# A nanobody against a bacterial antibiotic biosynthesis monooxygenase

A proline within a helix lay at the center of the site on this bacterial antibiotic biosynthesis monooxygenase, ringed by hydrophobic side chains from the nanobody's framework and CDR3.

Target sequence: MPVVRISKGRFDIANASDAERLLLESERALRSALTALPGLLHYYVGIDRVHGALTNVSVWASLEDAHRMDTLPQMLAQRPILEAAGISFEPITNHETLWTITP

Starting nanobody: QVQLVESGGGSVQAGGSLRLSCAASGYTSNIYFMGWFRQAPGKEREGVAALVTDSGSTYYADSVKGRFTVSLDNAKNTVYLQMNSLKPEDTALYYCAAIDRRREDSSSYREFVYWGQGTQVTVSA

The two are predicted to dock like this:
């Protein structure tokens, strides 16, 4: 069963344009490194401008695969940039999948 | 708390070298990542070079690979940036940052970021 990894950030909605721009720019730093990780199934970076939230939600073949994110220096280099722009992050969590639907 | 103090900035001619230092003090035992970021006027702050303190795994921006080297002295909790073959486009305020990682309960963890005040690097043509 896959594992879902979630990182969620909060920001002042007045800064939503800056948060979005930084998230879009992070793709250039991350795409090659992420696609090289074994076991990556899906990867979503999203934003809720109305409520001041952003998410990094990823789906992995195993918990071991998801934990490779924890040591990825390209990802760690993004964290200080986002926090300097005023984004506060909740704890990172990994979730065992209980059931799925593929329509 | 963690305090970061940068030193070693200055002015050099293109092709020159500088060595930056960032000393960490305070509660440093949970620092997992240390590195260098820079911001030129009118530009976004960007990652330059960094390392994961346990494994020594490194990050380098493409624009500095082969010219800059990051290293860590664990005994002094000090990260260094050796900058060689400097170019005018390397002109920026250089910041040190550190990530303190603390495991929450279960399979979760939280990260806290600390910044230094920055040191200016100016490279003239």
């Amino acid at each position: 069963m896959p594992v879902v990894r979630i990182s969620k950030g909060r920001f002042d909605i007045a800064n939503a344009s800056d948060a979005e721009r930084l998230l879009l720019e992070s793709e250039r730093a991350l795409r090659s490194a992420l696609t090289a990780l074994p076991g990556l199934l899906h990867y979503y970076v999203g934003i809720d401008r109305v409520h001041g939230a952003l998410t990094n939600v990823s789906v992995w073949a195993s918990l071991e695969d998801a934990h490779r994110m924890d040591t990825l220096p390209q990802m760690l280099a993004q964290r200080p940039i986002l926090e300097a722009a005023g984004i506060s992050f909740e704890p990172i969590t990994n979730h065992e999948t209980l059931w799925t639907i593929t329509p | 708390q963690v305090q970061l103090v940068e030193s070693g900035g200055g002015s050099v001619q293109a092709g020159g070298s500088l060595r930056l230092s960032c000393a960490a003090s305070g509660y440093t035992s949970n620092i997992y990542f240390m590195g260098w970021f820079r911001q030129a006027p009118g530009k976004e702050r960007e990652g330059v070079a960094a390392l994961v303190t346990d494994s020594g795994s490194t990050y380098y921006a493409d624009s500095v690979k082969g010219r800059f080297t990051v290293s860590l002295d664990n005994a002094k909790n000090t990260v260094y940036l050796q900058m060689n073959s400097l170019k005018p486009e390397d002109t920026a305020l250089y910041y040190c940052a550190a990530i303190d990682r603390r495991r929450e309960d279960s399979s979760s963890y939280r990260e806290f970021v600390y910044w230094g005040q920055g040191t200016q690097v100016t490279v003239s043509a």

Every structure and outcome here came from computation, and none was measured in an experiment. Residues are numbered sequentially along each chain, without an antibody numbering scheme.

That proline, target Pro80, met binder Phe37, Ala97, Ile99, Val113 and Trp115. CDR1 and CDR2 covered target Pro73, Gln74, Leu76 and Ala77, while CDR3 reached across to target Asp70 and the strand at Ile92. Each mutant was built on and compared with the reference, the best design up to that point.

## CDR1 and CDR2 along the helix

F33I/V52I was computed to be strongly unfavorable. Binder Phe33 had rested against target Leu76 and Ala77, and binder Val52 against target Pro73, but the mutant could not be placed reliably. Both positions stayed hydrophobic, which suggested a problem of shape, although this pair alone could not show where.

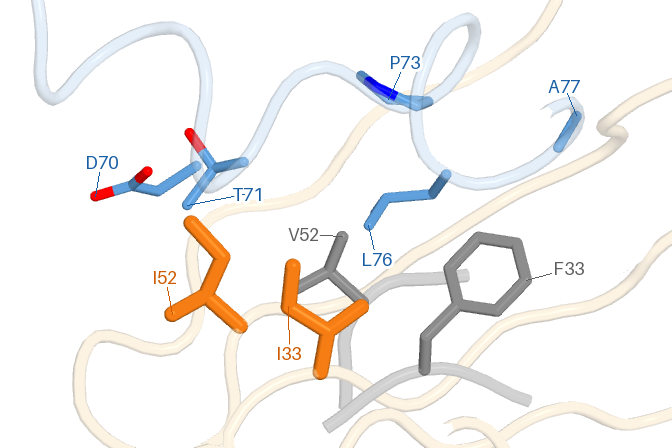
F33I/V52I near target Pro73, Leu76 and Ala77, with old side chains in gray, new ones in orange and target residues in blue. These views use one predicted model apiece and draw its polar contacts as dashes; the discussion ignores those that don't recur across predictions.

Y32N was predicted to strengthen binding and became part of the reference. In CDR1, Tyr32 had leaned on target Leu76, whereas the smaller, polar asparagine only grazed Leu76 and Asp70. The ring therefore seemed dispensable, though the contacts did not explain the gain.

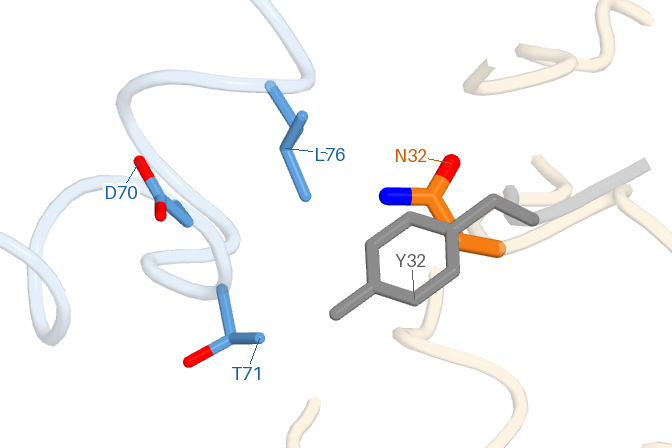
Y32N beside target Asp70, Thr71 and Leu76.

## Around target Pro73, Pro80 and Pro91

E104I left predicted affinity about the same and was not kept. Glutamate and isoleucine at this CDR3 position both lay against target Pro91, so a more hydrophobic side chain apparently added little there.

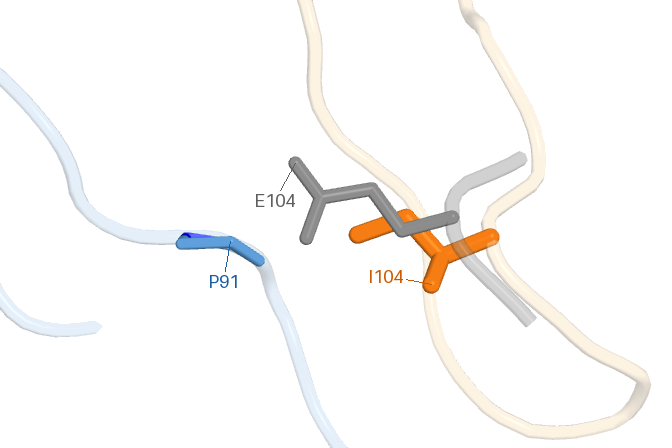
E104I next to target Pro91.

With V52N/V113L, predicted affinity decreased sharply. In the reference, binder Val52 touched target Thr71 and Pro73, and Val113 in CDR3 touched target Pro80 and Glu83. No dependable binding mode emerged for the mutant. A polar amide beside Pro73 or extra bulk beside Pro80 could each have been responsible.

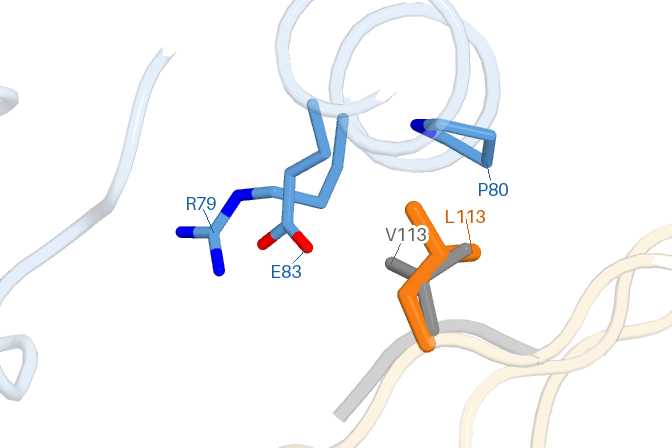
V113L laid onto the reference pose, with target Arg79, Pro80 and Glu83.

S57F was computed to be roughly neutral, and the reference kept its serine. The large ring in CDR2 contacted target Pro73 just as serine had, and found no further partner.

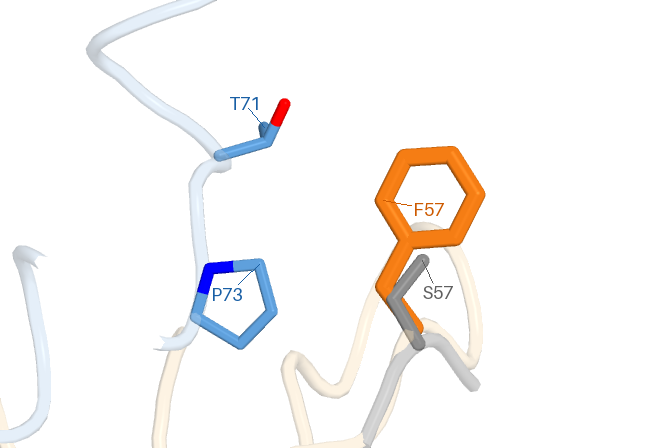
S57F near target Thr71 and Pro73.

I99P was heavily disfavored by the calculation. Ile99 in CDR3 had spanned target Leu76, Arg79 and Pro80, and with proline the nanobody's placement became uncertain. Proline has less reach, lacks a backbone NH and restricts the chain, so it may have both emptied this hydrophobic contact and distorted the base of the loop.

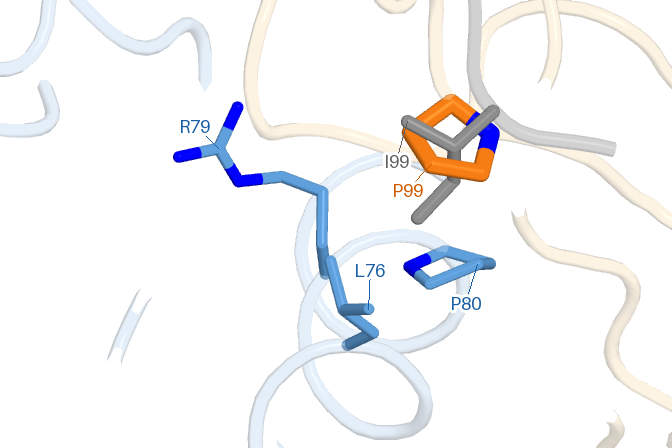
I99P laid onto the reference pose, with target Leu76, Arg79 and Pro80.

R110Y made no appreciable difference to predicted binding and was not carried forward. Tyrosine preserved the CDR3 contact with target Pro91 but gave up arginine's hydrogen bond to the backbone of target Phe89. Binder Glu104 also left Pro91, while binder Glu111 gained a backbone hydrogen bond to target Arg79 and a contact with Ile92. These shifts may have offset one another.

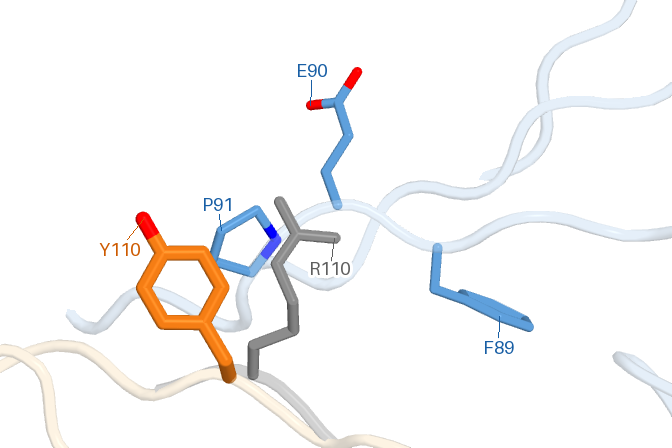
R110Y beside target Phe89, Glu90 and Pro91.

## CDR2 and CDR3 across the helix and strand

S57L/R101V/Y109W was predicted to weaken binding. Binder Leu57 still touched target Pro73, but Val101 lost the arginine's packing and hydrogen bond to the backbone of target Asp70. Binder Trp109 stayed against target Asp70 and Ile92 and kept the backbone pairing with Ile92, yet lacked the tyrosine's hydrogen bonds to target Arg5 and Asp70. Loss of this polar network was a plausible cause, though no single replacement could be blamed.

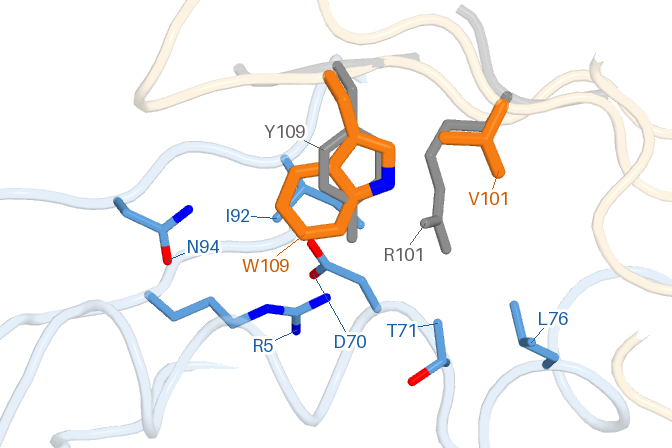
Y109W and R101V with target residues including Arg5, Asp70 and Ile92.

The calculation disfavored V52H/S107D. The nanobody adopted a different pose, in which its residue 52 moved from target Thr71 and Pro73 to Ile81. Binder Ser107 had paired backbone to backbone with target Asn94, whereas Asp107 merely brushed target Arg28. Either the bulkier histidine or the new charge might have unsettled the original arrangement.

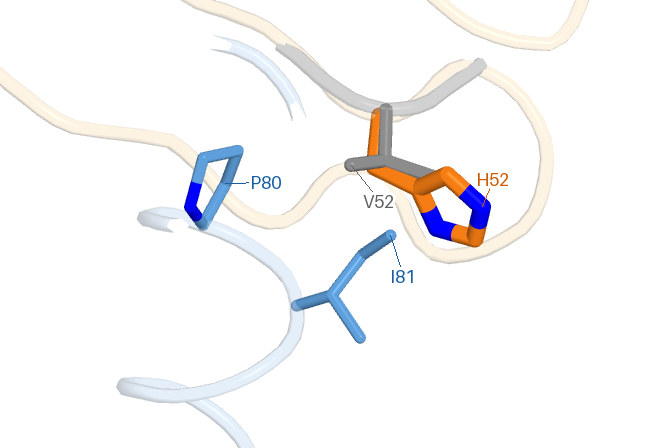
V52H near target Pro80 and Ile81, with the old binder laid onto the new pose.

A97M/Y109L/V113K was computed to be highly unfavorable, and the resulting complex was too uncertain to interpret. Binder Ala97 and Val113 had both met target Pro80, where longer side chains may have been hard to fit. Leucine also had no hydroxyl to reproduce the hydrogen bonds from binder Tyr109 to target Arg5 and Asp70.

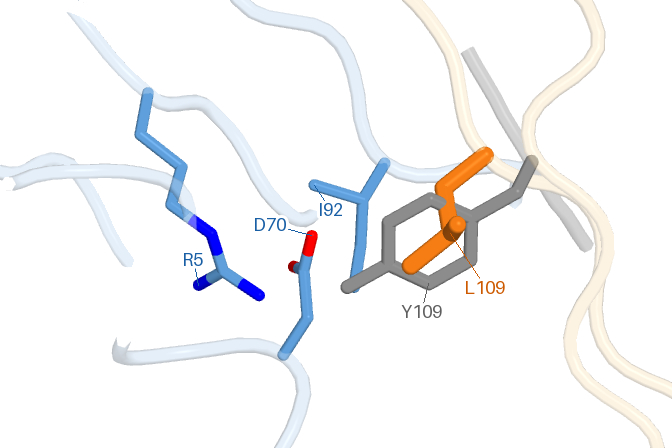
Y109L with target Arg5, Asp70 and Ile92.

V52N/I99V was predicted to weaken binding greatly. No trustworthy pose remained to show what became of the contacts at target Pro73 or at Leu76, Arg79 and Pro80. Both mutants carrying binder Asn52 had now fared badly, which cast suspicion on it, but shortening binder Ile99 could also have contributed.

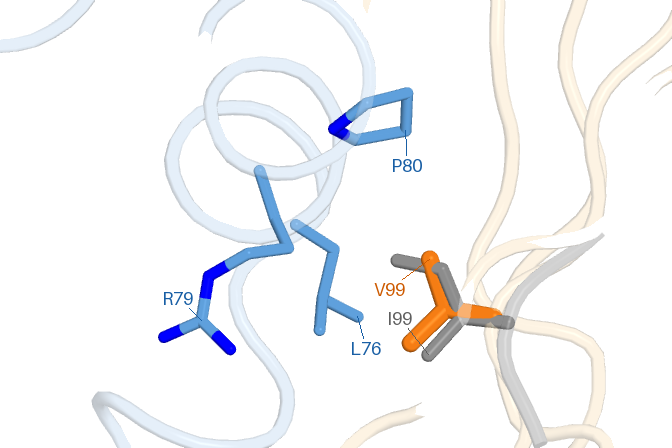
I99V with target Leu76, Arg79 and Pro80.

## The middle of CDR3

D100E/S106D/F112K was favored by the calculation, and all three replacements entered the reference. None of the original residues had held a steady target contact, and afterwards only binder Asp106 lightly touched target His67. The contacts did not account for the gain, although an effect on loop shape or surface polarity was possible.

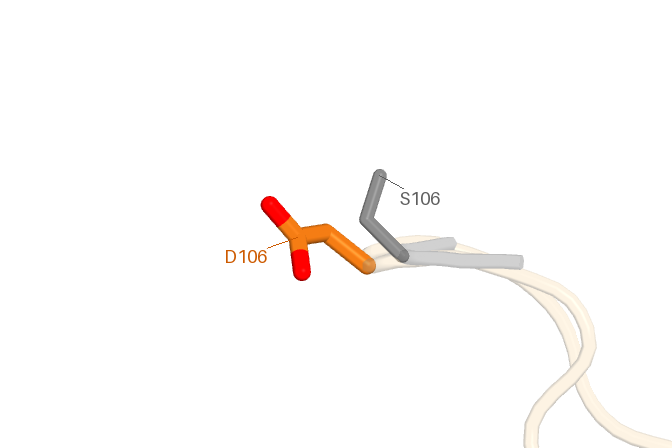
S106D, with no target residue close enough to be drawn.

With D105S/S107K, predicted affinity increased, and this mutant became the reference. Binder position 105 had no lasting contact before or after. Binder Lys107 retained the backbone pairing with target Asn94, added further backbone hydrogen bonding there, lay along target Leu63 and Asn94, and formed a salt bridge with Glu96. A long aliphatic chain ending in a positive charge suited that patch, making lysine the likelier contributor, though it was never tested alone.

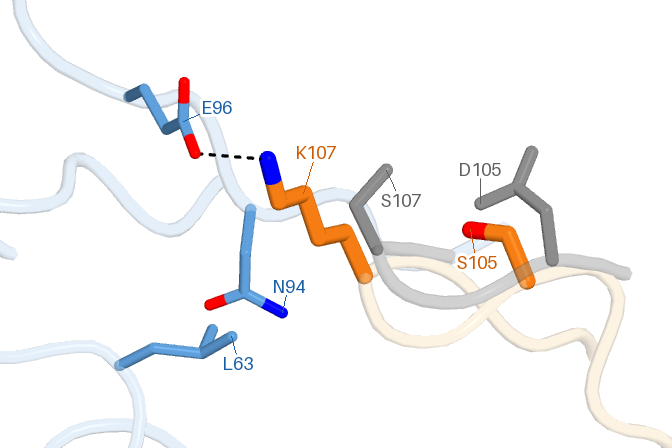
S107K and D105S with target Leu63, Asn94 and Glu96.

## The helical face from Pro73 to Ala84

S57A/A97G was neither favored nor disfavored, so the reference stood. Binder Ala57 maintained the contact with target Pro73, while Gly97 no longer reached target Pro80 and binder Val52 slipped off target Thr71. New contacts from binder Phe33 to target Pro73 and from binder Arg45 to target Ala84 may have compensated.

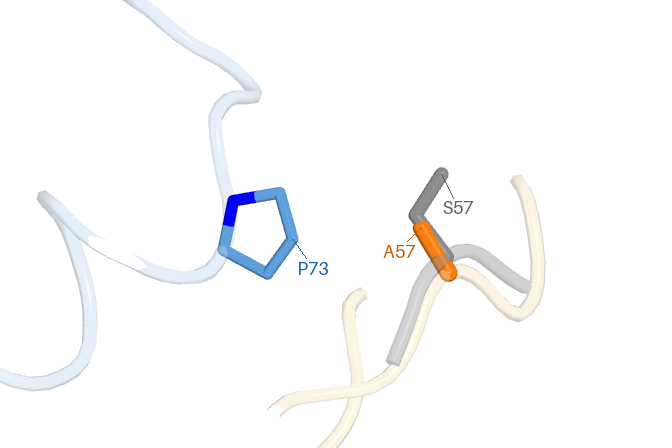
S57A next to target Pro73.

V52I alone left predicted affinity essentially unchanged and was not adopted. The isoleucine kept target Thr71 and Pro73 and also reached Leu76, while binder Glu104 lost touch with target Pro91. This tolerance pointed to F33I as the likelier problem in F33I/V52I, although the reference had changed in between.

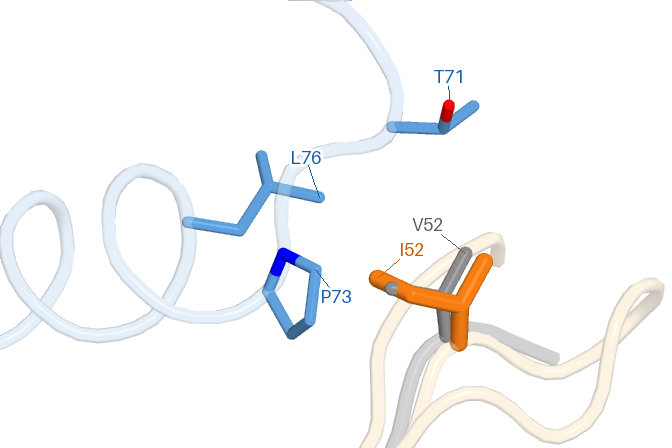
V52I among target Thr71, Pro73 and Leu76.

F33V produced a large decrease in predicted affinity. Valine still met target Leu76 but fell short of Ala77. The losses extended further, as binder Val52 and Ser57 came away from target Pro73 and binder Ala97 from target Pro80. This isolated replacement suggested that the phenyl ring helped seat neighboring parts of the nanobody on the helix.

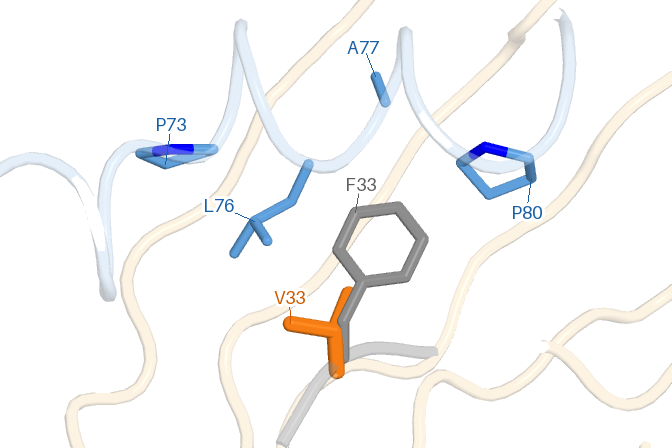
F33V with target Pro73, Leu76, Ala77 and Pro80.

T58K/I99M/E111D was computed to be unfavorable. Binder residue 58 only skimmed target Pro73 in either form, and Met99 kept the partners of Ile99. The shorter Asp111, however, lost the salt bridge to target Arg79. Binder Ala97 and Val113 also parted from target Pro80 and Arg79, respectively, while binder Arg110 gained a hydrogen bond to the backbone of target Phe89. The missing salt bridge offered a reasonable explanation, but altered packing around the methionine could not be excluded.

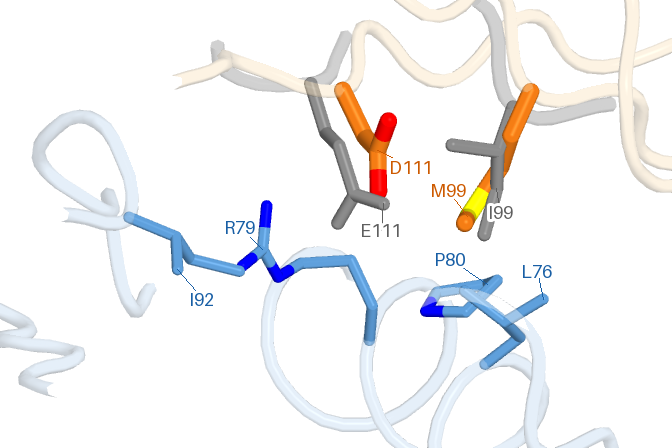
I99M and E111D with target Leu76, Arg79, Pro80 and Ile92.

The calculation strongly disfavored F33Y/Y109S. Binder Tyr33 still covered target Leu76 and Ala77. Binder Ser109 retained only the backbone pairing with target Ile92, losing the ring's packing and the hydrogen bonds to Arg5 and Asp70. Binder Arg101 lost its own hydrogen bond to Asp70, and binder Glu104 and Lys107 left target Pro91 and Leu63, respectively. The pattern suggested that Tyr109 had organized much of CDR3, though a cost from F33Y remained possible.

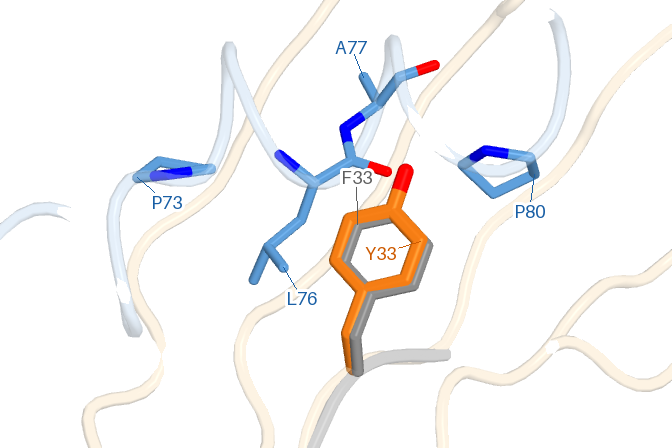
F33Y with target Pro73, Leu76, Ala77 and Pro80.

F33E/Y59H was predicted to weaken binding severely. Binder Glu33 still touched target Leu76, and His59 in CDR2 still touched target Pro73 and Gln74, but neither reached Ala77 as the original rings had. Binder Ser57 and Val113 also withdrew from target Pro73 and Arg79, respectively. Uncovering Ala77 and bringing a charge to a nonpolar patch were both plausible costs.

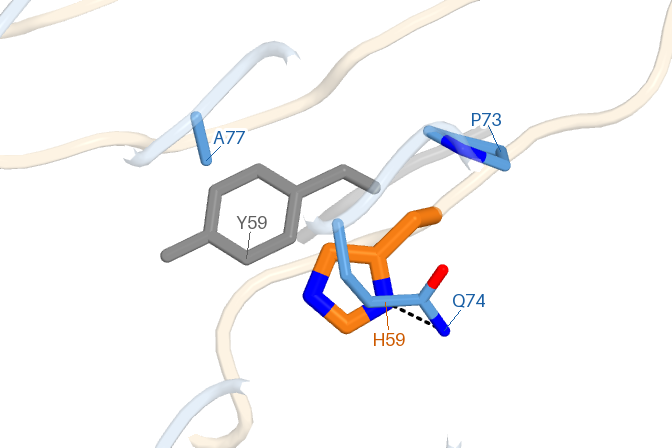
Y59H beside target Pro73, Gln74 and Ala77.

## The interface as a whole

The best design was Y32N/D100E/D105S/S106D/S107K/F112K, which was computed to be far more favorable than the starting nanobody.

Final sequence: QVQLVESGGGSVQAGGSLRLSCAASGYTSNINFMGWFRQAPGKEREGVAALVTDSGSTYYADSVKGRFTVSLDNAKNTVYLQMNSLKPEDTALYYCAAIERRRESDKSYREKVYWGQGTQVTVSA

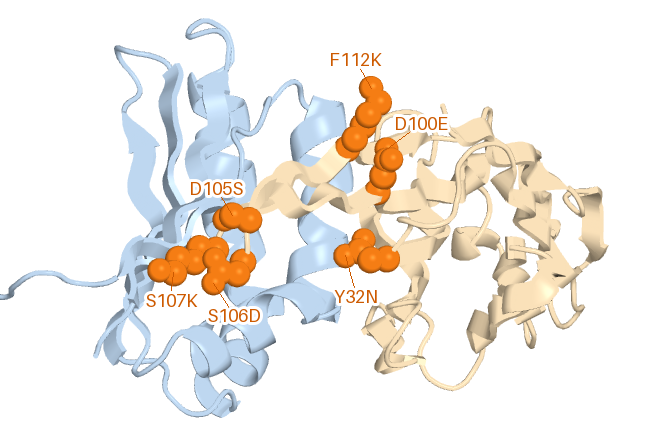
The final complex, with the target in pale blue, the binder in pale orange and side chains that differ from the start as orange spheres.

The predictions favored a binder that covered the target helix with closely fitted hydrophobic side chains. Binder Phe33 over target Leu76 and Ala77, and binder Ile99 against target Leu76, Arg79 and Pro80, had the clearest support from single replacements. The binder's Tyr59, Val113 and a valine or isoleucine at 52 extended this surface, as did framework Phe37 and Trp115, which were never varied.

Around that core, the predictions favored polar side chains able to reach specific partners. Binder Tyr109 bridged target Arg5 and Asp70, binder Arg101 bonded to the backbone of Asp70, and binder Glu111 and Lys107 paired with the opposite charges of target Arg79 and Glu96. The CDR3 backbone also paired with the target strand at Ile92 and Asn94. Support for these choices came from combined replacements and was less certain.

The calculation preferred asparagine to tyrosine at binder position 32, while larger hydrophobic or aromatic residues at 57, 104 and 110 brought no gain. The clearest things to avoid were valine at 33 and proline at 99. Combined mutants also argued against isoleucine or glutamate at 33, polar residues at 52, a shorter acid at 111 and giving up the tyrosine at 109.